Shaping a Minibinder Against an Enterobacterales Acyl-CoA Dehydrogenase

The binder covers a patch of beta strands and adjoining loops, where nonpolar side chains lie among polar and charged ones. This surface belongs to an acyl-CoA dehydrogenase from Enterobacterales, possibly a single domain of it, and the binder is a helical protein of 85 residues. All structures and outcomes here are computed, and none has been tested by experiment.

Target sequence: MKKLIIVFLLTIGTAVHAGDYKKSNGILSIFPEPDLAKFSINASHGDGYGVCEIEGKAISIGAEKGLRNQWVYNDQSSTCAVVISEQKNGTMKVITDKCENYCGVTAIGSFDGDYRKQ

Starting binder: NPGKLSKRELVRIAQGFVLALVQEKGDIEPTPEEKDIVFKQVVEYLKEQGLLPSVTLEEIEEAVKTNFEFGKQVIELRKRLAREQ

The binder's helix 3 lays Phe70, Val74 and Leu77 across the strands, while Leu19 reaches them from helix 1. Each step alters the best design so far and is compared with it. Substitutions are always in the binder.

Step 1, Phe70Lys, is predicted to be very harmful. The phenylalanine rests on target Val72, Tyr73, Asn74 and Ala81, and with lysine no reliable binding arrangement emerges. A flexible, charged chain is probably a poor replacement for this broad nonpolar ring.

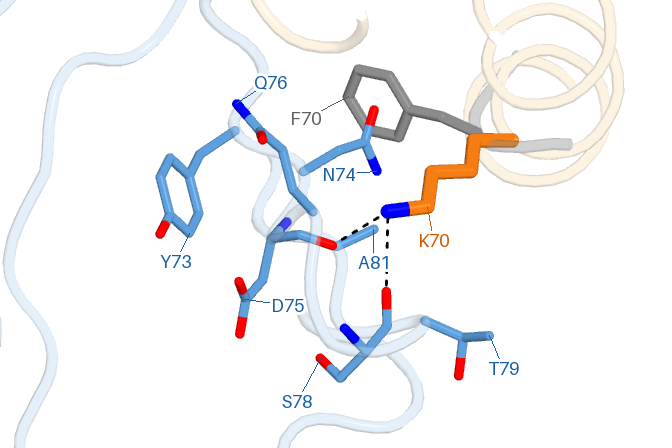
Phe70Lys near target Tyr73, Asn74 and Ala81, with the old side chain gray, the new one orange and target residues blue. Only one of the repeated predictions is pictured each time, with dashes for its possible hydrogen bonds; the discussion ignores those that don't recur across predictions.

Step 2 pairs Gln15Tyr with Glu84Tyr and is predicted to destabilize the complex greatly. In helix 1, Gln15 touches target Ile59 and hydrogen-bonds to Asn74, while binder Glu84 in helix 3 has no lasting partner. The variant cannot be placed with confidence. Tyrosine may fit the glutamine's site badly, though either substitution could be responsible.

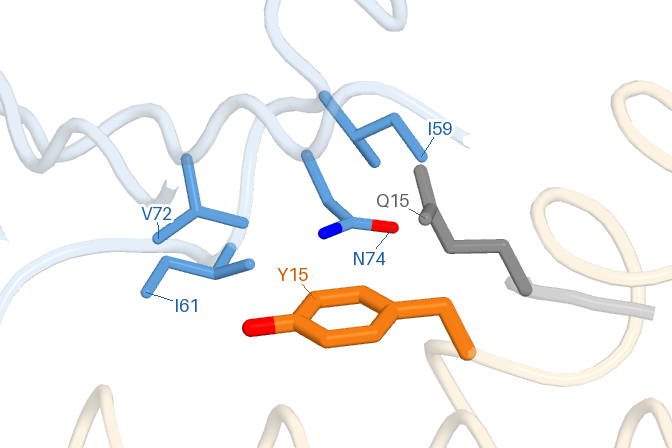
Gln15Tyr beside target Ile59 and Asn74.

Step 3, Val11Ala with Leu81Val, is expected to give a stronger binder, and both are kept. In helix 1, alanine only grazes target Gln76, where valine sat against it. In helix 3, Val81 retains target Lys93 and adds Ile95. Binder Arg78 also gains target Ile61, and binder Glu84 forms a salt bridge with Lys93, although binder Asp27 nears the like-charged target Glu64. The smaller side chains may together let the helices settle differently.

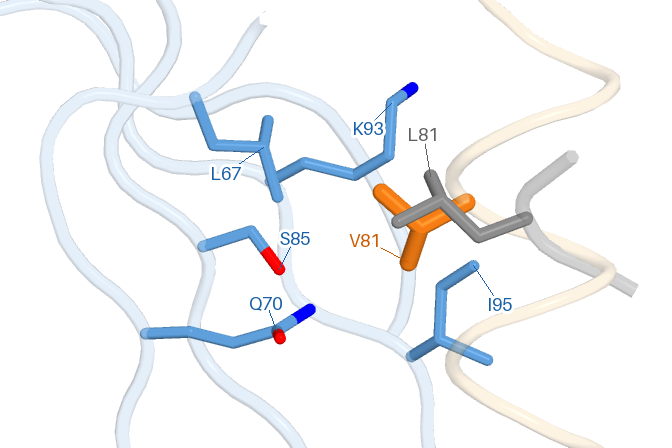
Leu81Val beside target Lys93 and Ile95.

Phe70Trp, in step 4, is predicted to be strongly harmful. The fit on target Val72, Tyr73, Asn74 and Ala81 gives way to an uncertain placement. Tryptophan is still aromatic, so the site appears to select for size and shape too.

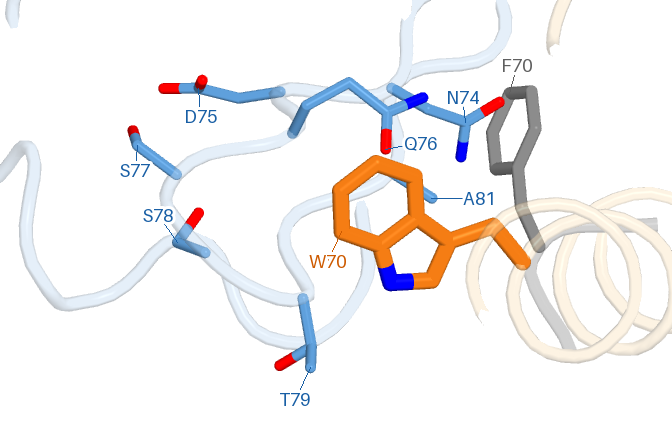
Phe70Trp near target Asn74 and Ala81.

Step 5 combines Val74Thr and Val81Leu, and a much weaker binder is expected. Binder Val74 lies on target Val72, and binder Val81 on target Lys93 and Ile95, but the variant has no dependable position. Threonine would bring a hydroxyl to a nonpolar contact. Since the starting design docks with Leu81, threonine is the likelier cause, though it is not tested alone.

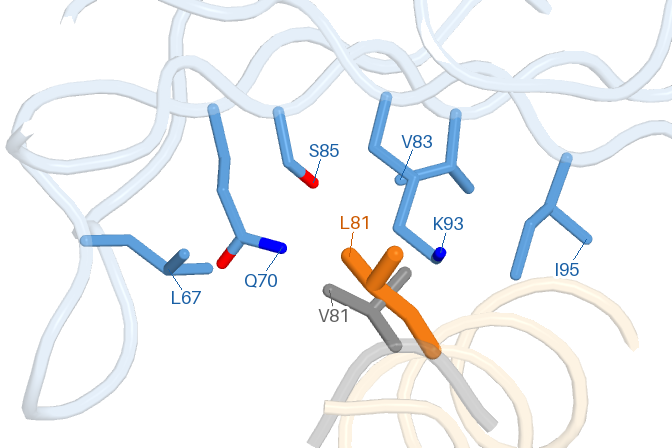
Val81Leu near target Leu67, Lys93 and Ile95.

In step 6, Asn67Arg and Gln73Asn are predicted to destabilize the complex severely. Both sit in helix 3, where Asn67 brushes target Gln76, and Gln73 touches target Ala81 while hydrogen-bonding to Asp97 and the Thr79 backbone. No trustworthy complex results. The shorter asparagine may fall short of those partners, or the bulky arginine may interfere.

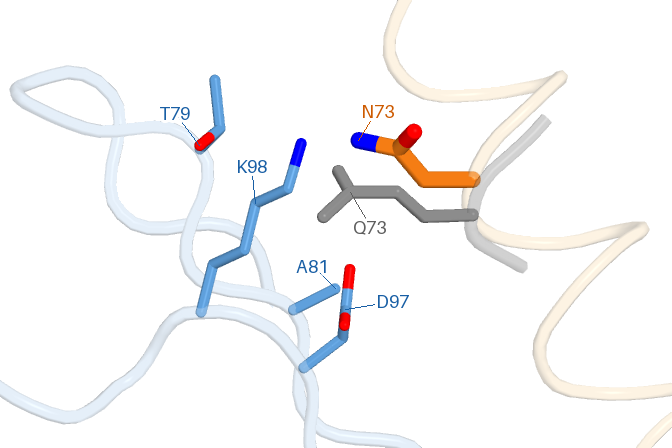
Gln73Asn beside target Thr79, Ala81 and Asp97.

Step 7, Ala11Leu with Val81Asn, is predicted to be harmful. Leucine makes fuller contact with target Gln76, and asparagine hydrogen-bonds to target Lys93. However, position 81 loses target Ile95, and binder Arg78 loses target Ile61. The new contacts seem not to repay the lost nonpolar packing.

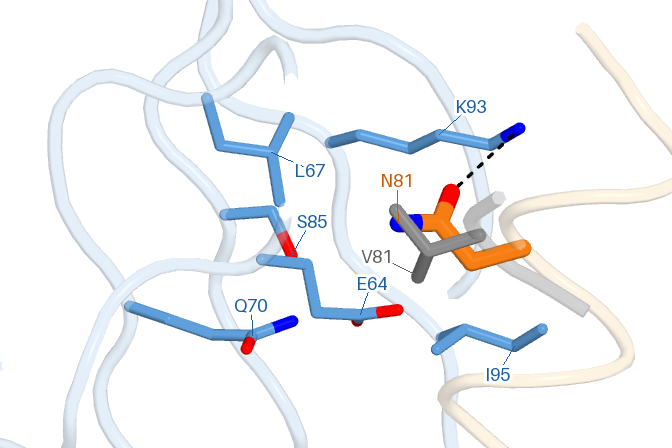
Val81Asn beside target Lys93 and Ile95.

With Phe70Ile and Leu77Arg, step 8 is expected to yield a far weaker binder. Binder Phe70 covers the patch around target Val72, and binder Leu77 nestles against target Ala81, Val83, Thr96 and Asp97. Removing the ring and adding charge to a largely nonpolar site could each explain why the variant's placement is uncertain.

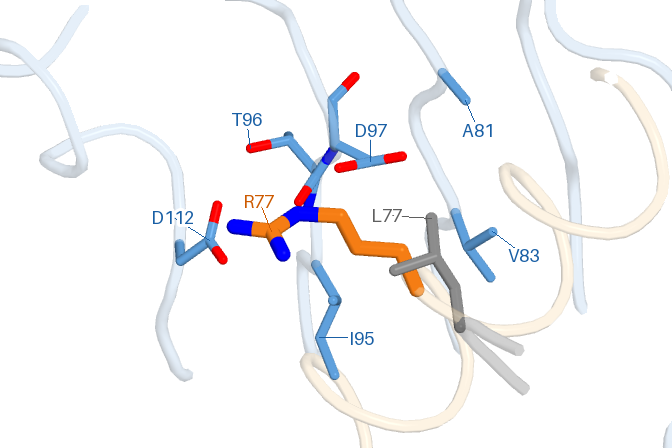
Leu77Arg, overlaid on the earlier design's pose, near target Val83, Ile95 and Asp97.

Step 9, Thr66Phe, is predicted to stabilize the complex and is carried forward. The threonine in helix 3 has no consistent contact, whereas phenylalanine reaches target Asn74, Gln76 and Ser78. The gain probably comes from widening the interface, since even polar loop residues offer surface for a ring to lie on.

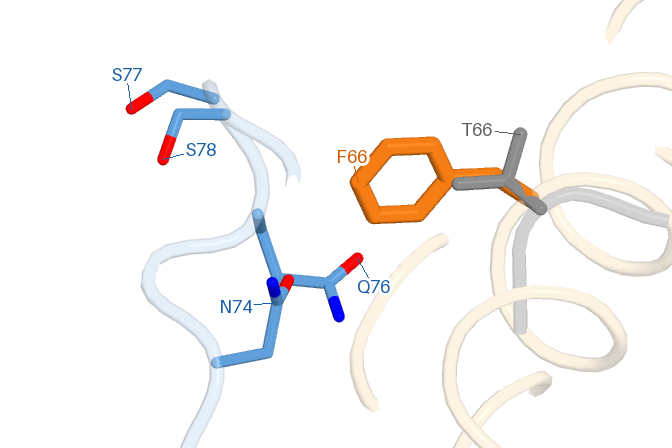
Thr66Phe beside target Asn74, Gln76 and Ser78.

Step 10 introduces Leu77Trp, which is predicted to be highly destabilizing. Leucine fits among target Ala81, Val83, Ile95, Thr96 and Asp97, while the tryptophan variant finds no convincing fit. Its double ring is presumably too large, despite being hydrophobic.

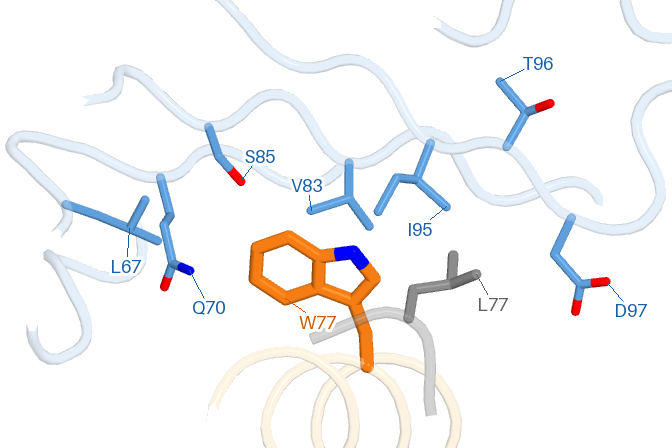
Leu77Trp near target Val83, Ile95 and Asp97.

Gln23Met and Arg78His, in step 11, are predicted to do great harm. Methionine in helix 1 touches target Ile61, as glutamine does. Histidine in helix 3 hydrogen-bonds to target Glu64 and Gln70 but lacks arginine's salt bridge to Glu64. Binder Leu19 also loses target Val72, binder Leu77 loses target Ala81 and Thr96, and binder Arg12 approaches the like-charged target Lys57. The pair seems to unsettle the wider interface.

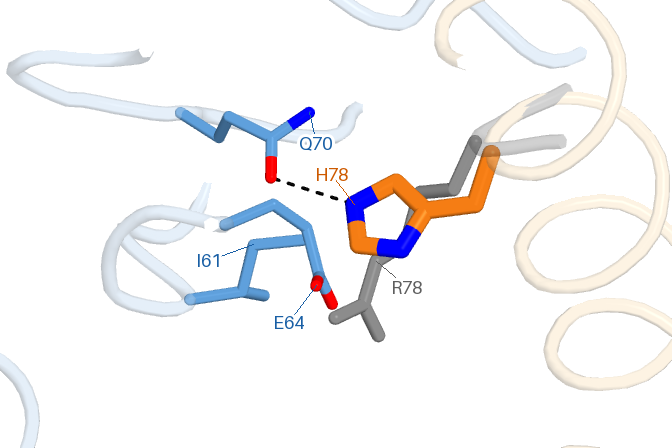
Arg78His beside target Ile61, Glu64 and Gln70.

Step 12 makes Phe66Leu and Leu77Lys, for what is expected to be a much weaker binder. The first removes the ring from target Asn74, Gln76 and Ser78, and the second puts a charge where leucine meets target Val83 and Ile95. Either may account for the lack of a reliable docking position.

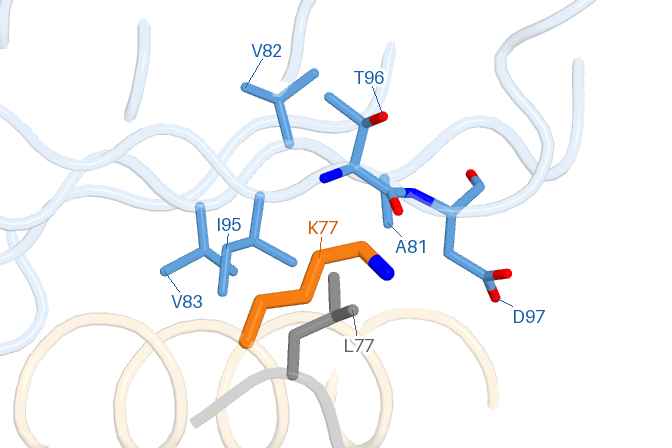
Leu77Lys, overlaid on the earlier design's pose, near target Ala81, Val83 and Ile95.

In step 13, Phe66Glu with Phe70His is predicted to destabilize the complex sharply. The two phenylalanines cover neighboring patches that meet at target Asn74. With more polar replacements, the binder's position is unresolved, plausibly because that continuous nonpolar cover is gone.

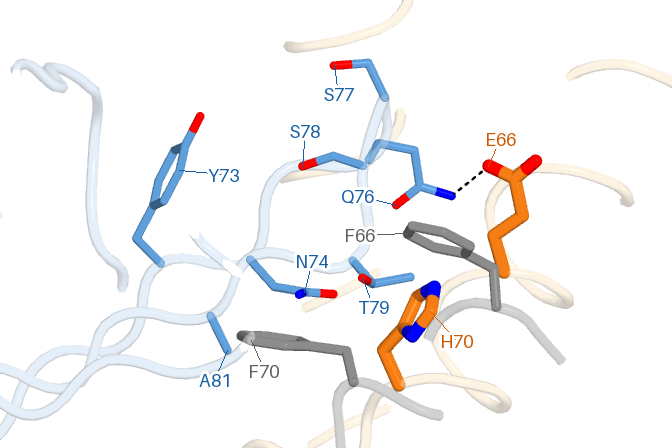
Phe70His and Phe66Glu near target Asn74, Gln76 and Ala81.

Step 14, Asp27Leu, is predicted to be helpful and joins the best design so far. The aspartate, in a binder loop, holds its negative charge near target Glu64. Leucine instead rests against that glutamate, likely easing repulsion while adding packing.

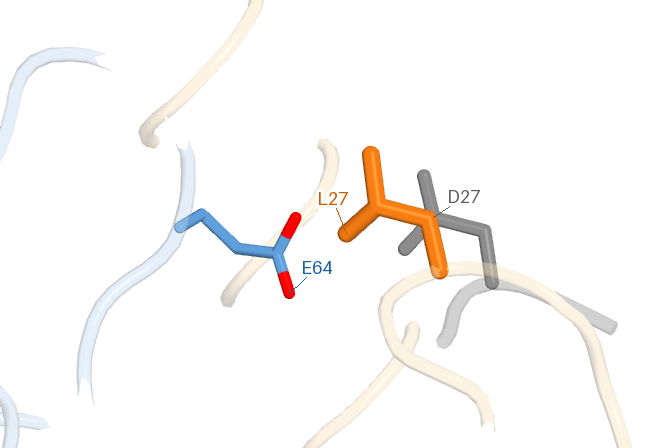
Asp27Leu beside target Glu64.

Step 15 tries Arg78His alone, and a weaker binder is expected. Histidine still touches target Glu64 and hydrogen-bonds to Gln70, but the salt bridge and the contact with target Ile61 disappear. Being shorter and mostly uncharged, it apparently does only part of arginine's job.

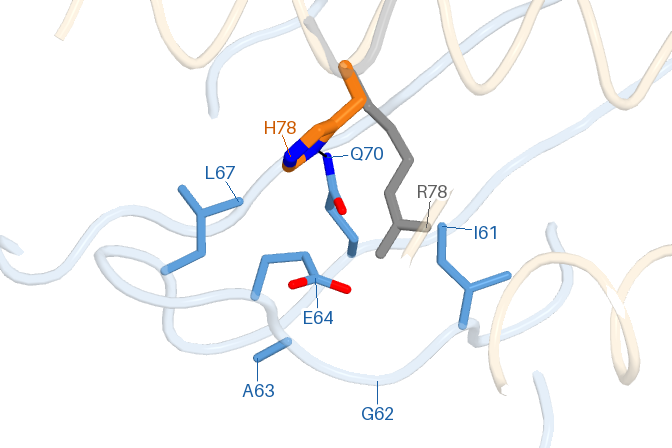
Arg78His among target Ile61, Glu64 and Gln70.

Pro30Leu and Glu84Thr, in step 16, are predicted to stabilize the complex, and both are retained. Loop position 30 makes no lasting target contact with either side chain. Position 84 trades its salt bridge to target Lys93 for simple packing. These contacts do not explain the gain, and neither substitution can be credited alone.

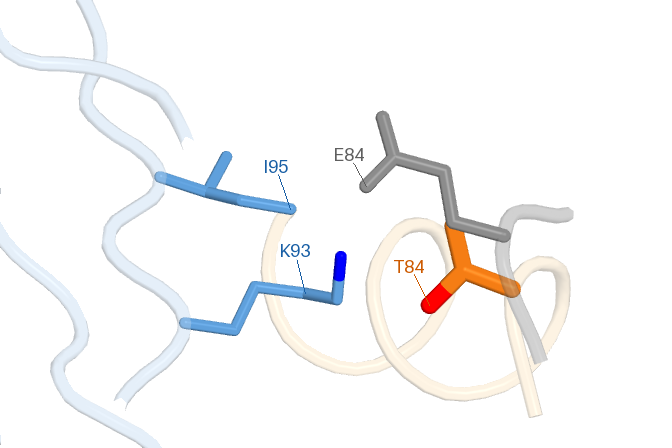
Glu84Thr near target Lys93 and Ile95.

Step 17 applies Arg78His to the updated design, where it is predicted to be very harmful. Arginine now also hydrogen-bonds to the backbone of target Gly62. Histidine gives up that bond along with the Ile61 contact and the Glu64 salt bridge, which may be why the cost exceeds that in step 15.

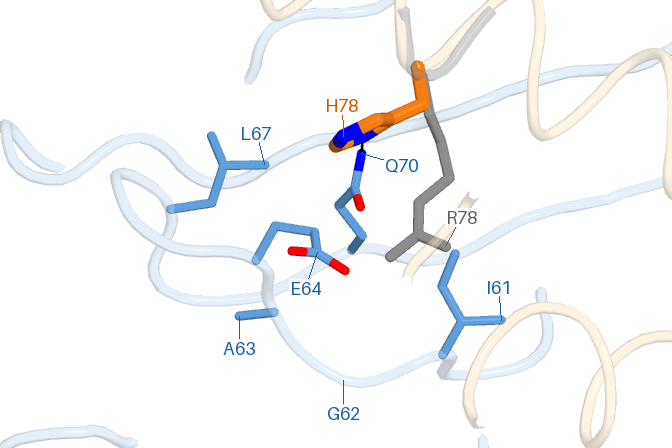
Arg78His near target Ile61, Gly62, Glu64 and Gln70.

Step 18, Ala20Met, is predicted to be harmless but of no clear benefit, so alanine stays. Neither side chain at this helix 1 position steadily engages the target, which fits the neutral result.

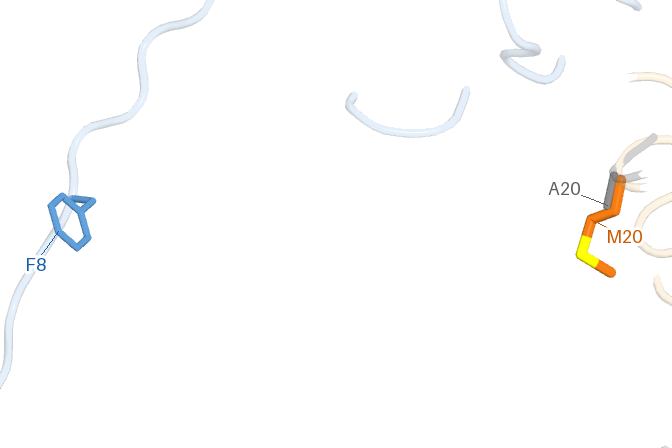
Ala20Met shown with target Phe8.

Step 19 joins Leu19Trp to Phe66Ser and is expected to produce a far weaker binder. Tryptophan keeps target Ile61 and Val72 but loses Ile59, which binder Gln15 now touches. Serine gives up the ring's contacts with target Gln76 and Ser78, and binder Leu27 parts from target Glu64. Lost packing is the likely cause, though the two effects cannot be separated.

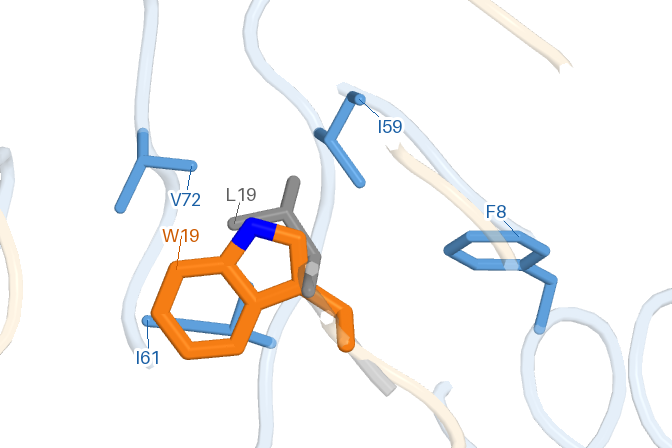
Leu19Trp beside target Ile59, Ile61 and Val72.

The best design overall comes from step 16 and carries Val11Ala, Asp27Leu, Pro30Leu, Thr66Phe, Leu81Val and Glu84Thr. It is expected to be a much stronger binder than the start, and its interface is modelled with confidence.

Final binder: NPGKLSKRELARIAQGFVLALVQEKGLIELTPEEKDIVFKQVVEYLKEQGLLPSVTLEEIEEAVKFNFEFGKQVIELRKRVARTQ

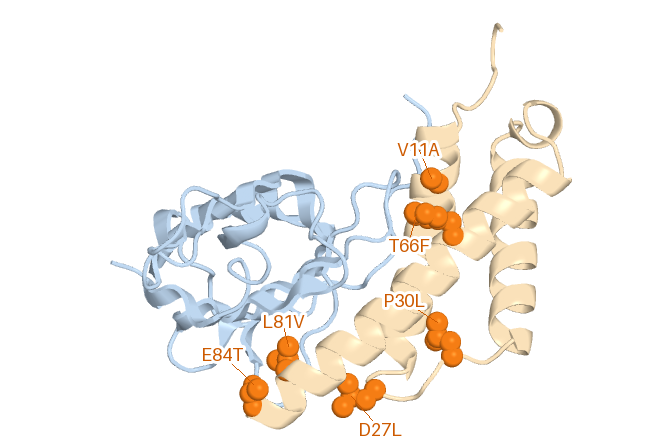
The final complex, with the target pale blue, the binder pale orange and side chains that differ from the start as orange spheres.

For this target, the predictions favor a closely fitted nonpolar core: phenylalanine at binder position 70, over target Val72 and Ala81, and leucine at 77, over target Val83 and Ile95. Binder Leu19, Val74 and Val81 extend that packing, and binder Gln73 hydrogen-bonds to target Thr79 and Asp97, although these four are varied only in pairs of substitutions.

Around the core, the predictions favor phenylalanine at binder position 66 against the target's Gln76 loop, arginine at 78 to reach target Glu64 and Gln70, and leucine rather than an acid at 27. They disfavor tryptophan or positive charge at binder positions 70 and 77, histidine at 78, and polar replacements for the side chains that provide nonpolar packing.